User: The target is the AraC-type arabinose-binding/dimerisation domain-containing protein from Photobacterium damselae.

Target sequence: MKHAIEFTHHNHPFLHVGSRKKSTHSFFIVVEKGAVLVRLGKNEHLVSAGTGFWLPFDCLHALTALPGTNYYQVDFSIRLTTAVCSHAGFFKVTPLIAALLDELSQTASEQHQWEGPEGRILKVLADKAAQLKVSTKTLSPALAERHHSALTLILNGSKITENSDIKAIESVFNQSVKELESCMLMREAIRLQRSGRKLAQIATELSVPETLLNTLALPILGKPL

Starting minibinder: MTKEEAREKLFYELNQYLDYDEKDFNFMMSEKKTEEELRERLKDIDDPPMVEYLIELYNIVMS

Co-folded model of the target and the binder:
Amino acid sequence: MKHAIEFTHHNHPFLHVGSRKKSTHSFFIVVEKGAVLVRLGKNEHLVSAGTGFWLPFDCLHALTALPGTNYYQVDFSIRLTTAVCSHAGFFKVTPLIAALLDELSQTASEQHQWEGPEGRILKVLADKAAQLKVSTKTLSPALAERHHSALTLILNGSKITENSDIKAIESVFNQSVKELESCMLMREAIRLQRSGRKLAQIATELSVPETLLNTLALPILGKPL
Amino acid sequence: MTKEEAREKLFYELNQYLDYDEKDFNFMMSEKKTEEELRERLKDIDDPPMVEYLIELYNIVMS
């Protein structure tokens, strides 16, 4: 890290499947548009637009950004003496936090100066981070609990059929369940590829034609598989 | 440690770091990779002491 606190604005027009890794510093994300899936152990948490998620340093996690997702990230050095939450989880994005992040986004992160206005905003965000109330008691605060089993099924690559589940999930993701299912298929294809499988083996394991994977790659990944 | 103990520990860590299931693990073991090839497979693990530990476990299993 260049400074004790750093701001990044992430823009993902295509599906971005982050590798599982341990954080070298604590950070939070706030989703501006779209959704980020935060994998912690065997649970996957849906961080939808307007929602924040905290990750402490040394937390093993993976991030998936769905196509058309923009989010803010603020990284806090472990050298900071400010007490911060040691547990991962959702937090409420207050109007102040939202306004501070929006202000930081007006200037390219490369131009942010630690001894200037941006550094002062970042220090206020550190004070707010120390006050966060963080919870993992829900998979998604934006989705009613009765739909969480269906959400889990889709995120694990299964299809769902209940109309009420479909409508609720489509409302949160602002895209069709079929599009989301295709994204999850391609995420699993990427995982298999990273494990050393070739396209033919991937198609066999997923029980789909190679041509389907090739057809989906450009619109979902922005590149071949 | 025994080969079986090393195999169990290796699978556990690959499941944690690379999200391997049994099929993924068995596939990797069947490839019989050299150390250089194994390091390439493990390149997404940003934890050098863990990578060295995984290589040690792999060598025990394949010995």

All structures here, and all verdicts on whether a change strengthens, weakens or preserves binding, are computed rather than measured.

What happens with Q16I, Y17E, R41L and D44L together in the binder?

Expert: In the starting design, our baseline, Gln16 grazes target Arg20 and Leu60, Tyr17 rests on Leu60, Arg41 hydrogen-bonds to the Ser195 backbone, and Asp44 lies against Ser19. Predicted affinity falls sharply, and no reliable binding pose emerges. A charge beside the target's nonpolar Leu60 may be costly, but the four effects cannot be separated.

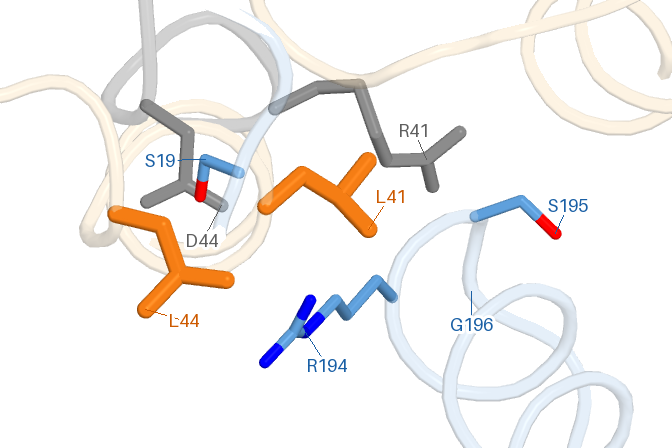
R41L and D44L near target Ser19, Arg194 and Ser195, with old side chains gray, new ones orange and target residues blue. Throughout, dashed lines are the polar contacts of just the one model drawn; a bond that most other predictions lack is treated as absent in the text.

User: What about R41E alone?

Expert: Arg41, on helix 3, both touches and hydrogen-bonds to target Ser195. Predicted affinity holds about steady, and the baseline stays. Glu41 only brushes target Arg194 and Ser195, suggesting that the arginine's contacts are dispensable.

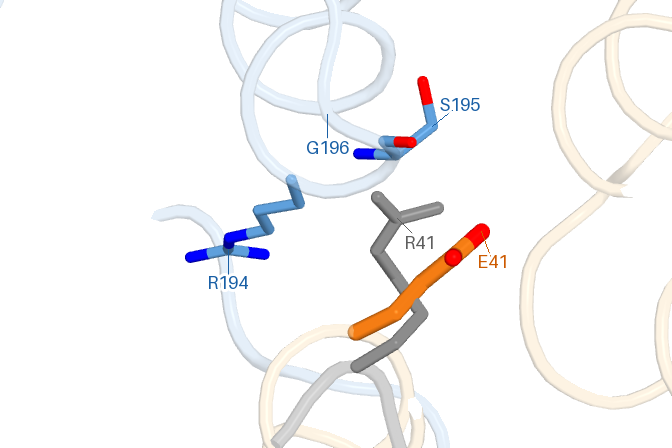
R41E beside target Arg194, Ser195 and Gly196.

User: And D24A?

Expert: Asp24, on helix 2, forms salt bridges with target Arg191 and Arg197. Predicted affinity falls steeply, leaving no dependable pose. Alanine cannot pair with either arginine, which probably explains the loss.

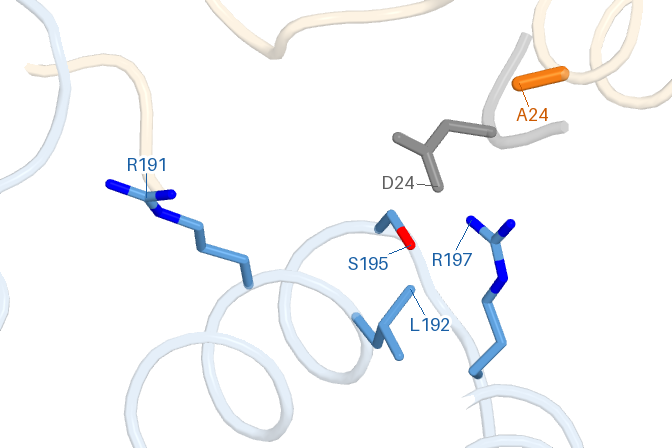
D24A near target Arg191 and Arg197.

User: How does a variant with Y20M, D24E, E37Q and D44E fare?

Expert: Tyr20 leans on target Ser195, Asp24 bridges the arginine pair, and Asp44 meets Ser19, while Glu37 has no lasting contact. There is a large fall in predicted affinity, and the binder's placement becomes uncertain. Glutamate may be too long for position 24, though the other substitutions could be responsible.

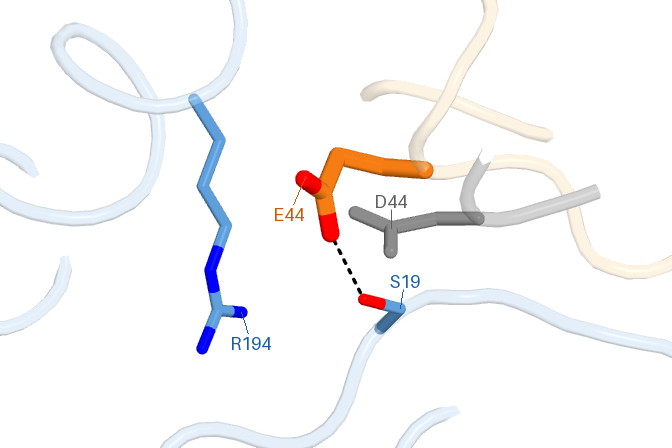
D44E beside target Ser19 and Arg194.

User: What do D19E, D21I, E31V and R41S do?

Expert: Loop residue Asp19 pairs with target Arg20 and Arg39 and has a backbone hydrogen bond with Arg191. Asp21 makes no steady contact, Glu31 skims target Ser195, and Arg41 bonds to it. Predicted affinity falls far below the baseline. With no trustworthy pose, the cause cannot be traced to one substitution.

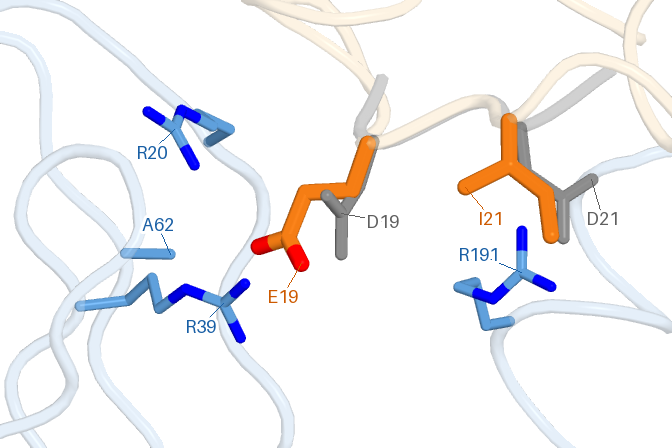
D19E and D21I near target Arg20, Arg39 and Arg191.

User: Suppose we combine Q16D, D24E, F27R and R41Q?

Expert: Phe27, on helix 2, lies against target Gly196 and Arg197. Gln16 grazes target Arg20 and Leu60, Asp24 holds Arg191 and Arg197, and Arg41 meets Ser195. Predicted affinity falls heavily, without a convincing pose. Disturbing positions 24 and 27, which share target Arg197, is one possible cause.

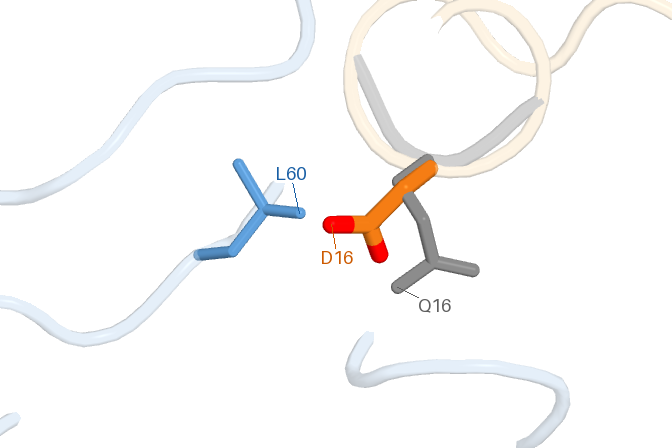
Q16D near target Leu60, with the variant laid onto the baseline's pose.

User: What does D24L do?

Expert: It replaces the carboxylate bridging target Arg191 and Arg197. The fall in predicted affinity is large, and no clear pose remains. Leucine fares like alanine, so nonpolar bulk apparently cannot stand in for the charge.

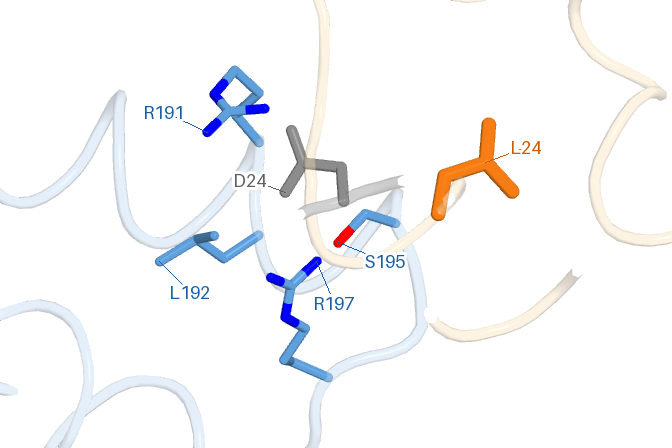
D24L near target Arg191 and Arg197, overlaid on the baseline's pose.

User: And F27R by itself?

Expert: The Phe27 ring covers target Gly196 and Arg197. Predicted affinity falls sharply, and the binder cannot be placed reliably. The likely costs are lost ring packing and a positive charge beside the target's arginine.

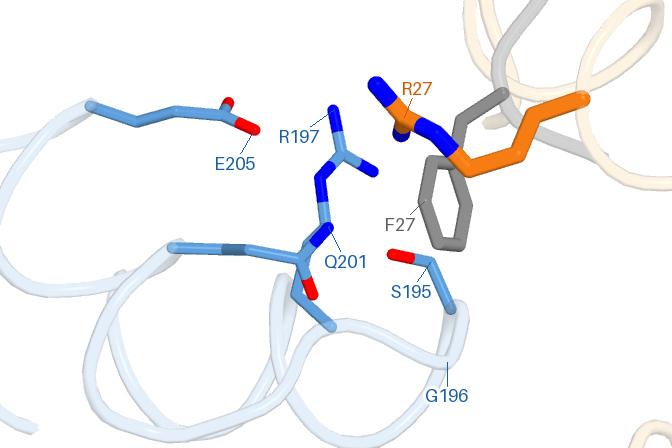
F27R near target Gly196, Arg197 and Gln201.

User: How about F27K?

Expert: This takes the same ring off target Gly196 and Arg197. Again predicted affinity falls a long way, with no settled pose. Both flexible, positive side chains seem ill suited to this patch.

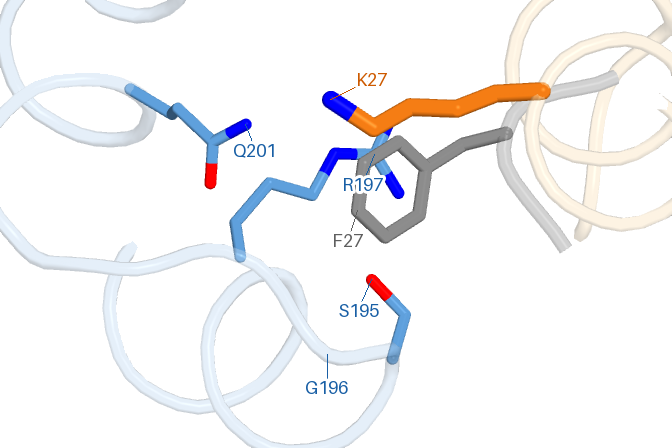
F27K near target Gly196, Arg197 and Gln201.

User: What comes of D19Q?

Expert: Asp19 forms salt bridges with target Arg20 and Arg39. Predicted affinity falls, and the pose is uncertain. Glutamine can hydrogen-bond but is neutral, which suggests that the charge matters.

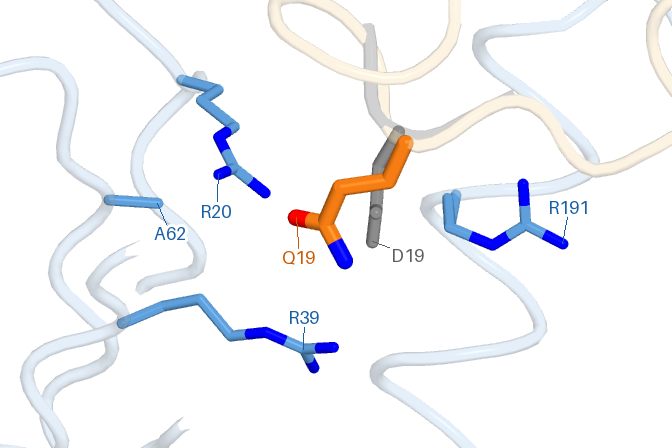
D19Q near target Arg20, Arg39 and Arg191.

User: And N15D?

Expert: Asn15, on helix 1, has no steady contact with the target. Predicted affinity rises, making this variant the baseline. Asp15 forms a salt bridge with target Lys42, so the gain probably comes from adding a complementary charge with little change in shape.

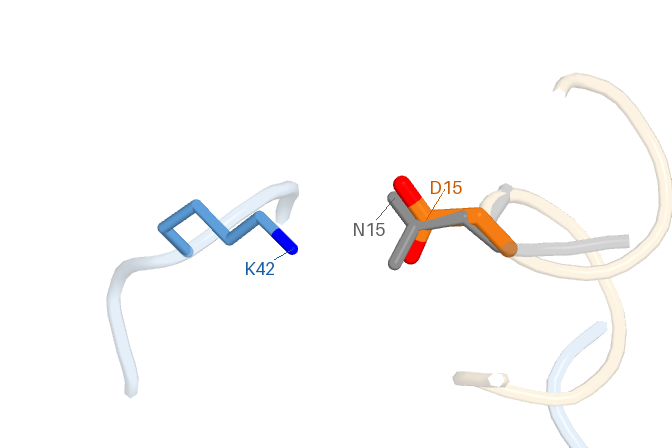
N15D beside target Lys42.

User: What about D44Y?

Expert: In this baseline, loop residue Asp44 only brushes target Ser19 and Arg194. Predicted affinity rises greatly, and D44Y is carried forward with N15D. Tyr44 lies against target Arg194 and makes a backbone hydrogen bond with Ser19, while binder Arg41 gains contact with Gly196. The broad ring plausibly gives the target's arginine more surface to rest on.

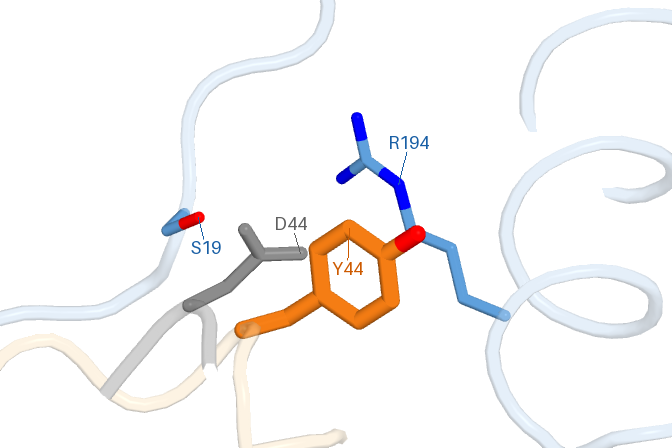
D44Y beside target Ser19 and Arg194.

User: How do D15N, D19L, Y20F and I45V fare together?

Expert: Asp15 pairs with target Lys42, and Asp19 with Arg20 and Arg39. Tyr20 touches target Ser195, and Ile45 grazes Arg20. Predicted affinity falls steeply, with no credible pose. Removing two salt-bridging acids is a likely cause, though this variant isolates neither.

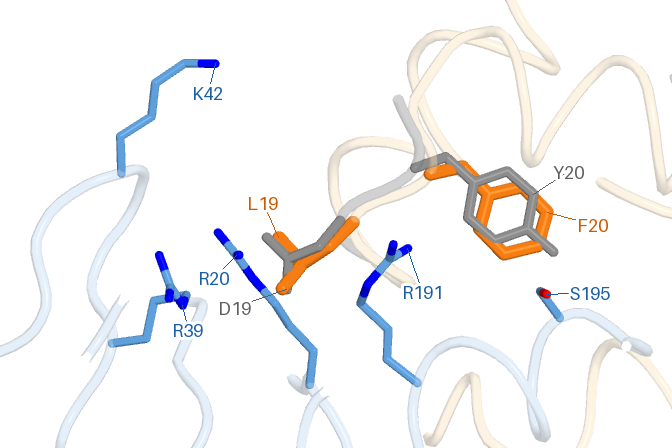
D19L and Y20F near target Arg20, Arg39 and Ser195.

User: And D19E with F25L, M28L and K33L?

Expert: Only Asp19 steadily contacts the target, at Arg20, Arg39 and Arg191. Predicted affinity rises, and all four substitutions enter the baseline. Glu19 keeps the salt bridges and backbone hydrogen bond while fitting more closely against target Arg20 and Arg39. Binder Lys23 gains contact with target Glu205, although Tyr44 loses its bond to Ser19. Glutamate's reach may help, but it cannot be credited alone, and it also appeared in an earlier variant that fared much worse.

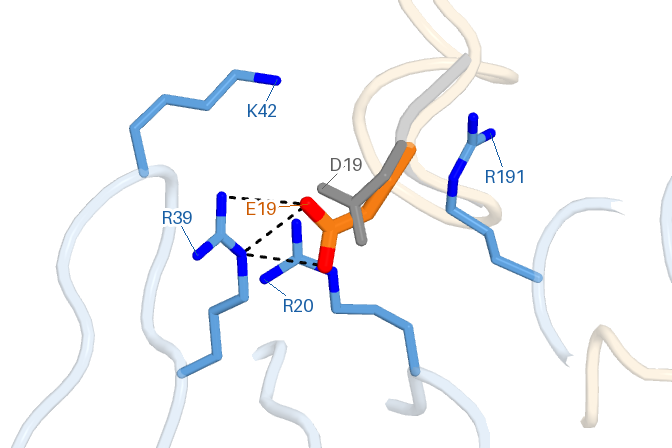
D19E near target Arg20, Arg39 and Arg191.

User: What does M29L do?

Expert: Met29, on helix 2, has no lasting target contact. Predicted affinity falls, so methionine stays. Leu29 makes no steady contact either, but binder Lys23 and Arg41 lose their packing against target Glu205 and Ser195, respectively. The effect may be indirect, through a shift in the binder's helices.

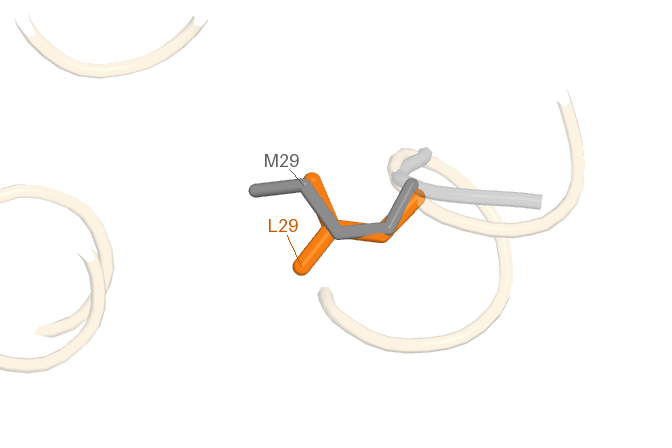
M29L, with no target residue close enough to draw.

User: What happens with D15N, E19D, Y44D and L54M?

Expert: Asp15 pairs with target Lys42, Glu19 engages Arg20, Arg39 and Arg191, and Tyr44 rests on Arg194. Leu54 has no steady contact. A large fall in predicted affinity follows.

Asn15 loses its salt bridge, and Asp19 keeps its bridges but loses the close packing and backbone bond. Binder Phe27 also parts from target Gln201, while Met54 stays out of the interface. Asp44 gains a salt bridge to target Arg194 and a backbone bond with Ser19, and binder Asp46 meets target Lys21, but these apparently do not offset the losses.

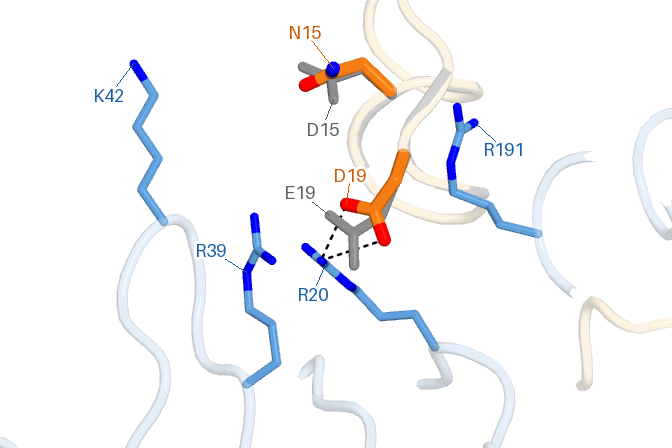
E19D and D15N near target Arg20, Arg39 and Lys42.

User: How about E19P?

Expert: Glu19 bridges target Arg20 and Arg39 and bonds with Arg191. Predicted affinity falls sharply, and no reliable pose is found. Proline removes the charge and restricts the backbone, and either could disrupt this loop's fit.

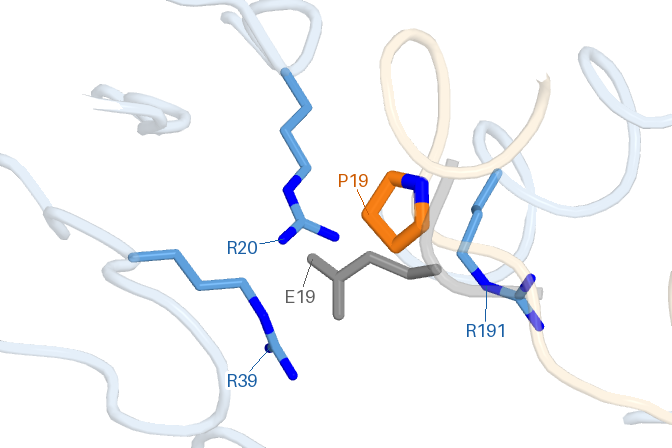
E19P near target Arg20, Arg39 and Arg191.

User: And E19F?

Expert: This replaces the same acid between target Arg20 and Arg39. Predicted affinity falls greatly. Phe19 presses against both arginines and target Ala62 and keeps the backbone bond with Arg191, but the salt bridges vanish, as does binder Lys23's contact with Glu205. Packing seems unable to replace charge here.

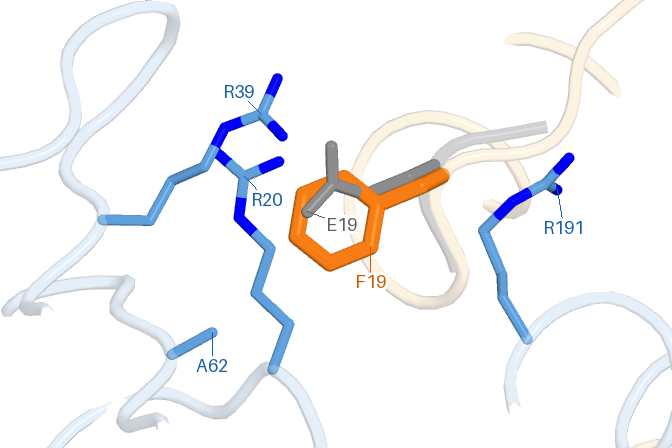
E19F near target Arg20, Arg39, Ala62 and Arg191.

User: Which design is best overall?

Expert: The one carrying N15D, D19E, F25L, M28L, K33L and D44Y. Its predicted affinity is far above the start's, and its interface is modelled with confidence.

Final sequence: MTKEEAREKLFYELDQYLEYDEKDLNFLMSEKLTEEELRERLKYIDDPPMVEYLIELYNIVMS

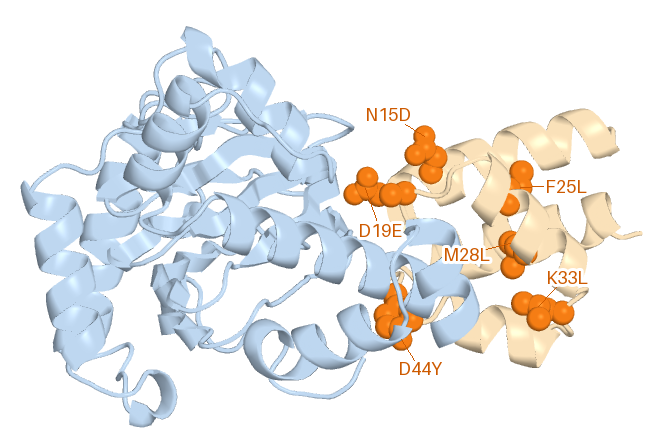
The final complex, with the target pale blue, the binder pale orange and side chains that differ from the start as orange spheres.

User: What does this target want from a binder?

Expert: The predictions favor acids facing the target's positive residues: Asp15 at Lys42, Glu19 (or aspartate) at Arg20 and Arg39, and Asp24 at Arg191 and Arg197. They also favor aromatic rings, with Phe27 over target Gly196, Arg197 and Gln201, and Tyr44 against Arg194. Binder Tyr17 and Tyr20 keep their contacts with target Leu60 and Ser195, though neither is tested alone, and position 41 tolerates glutamate in the starting design.

They argue against uncharged residues at binder positions 19 and 24, positive ones at 27, and leucine in place of Met29, even though that residue sits outside the interface.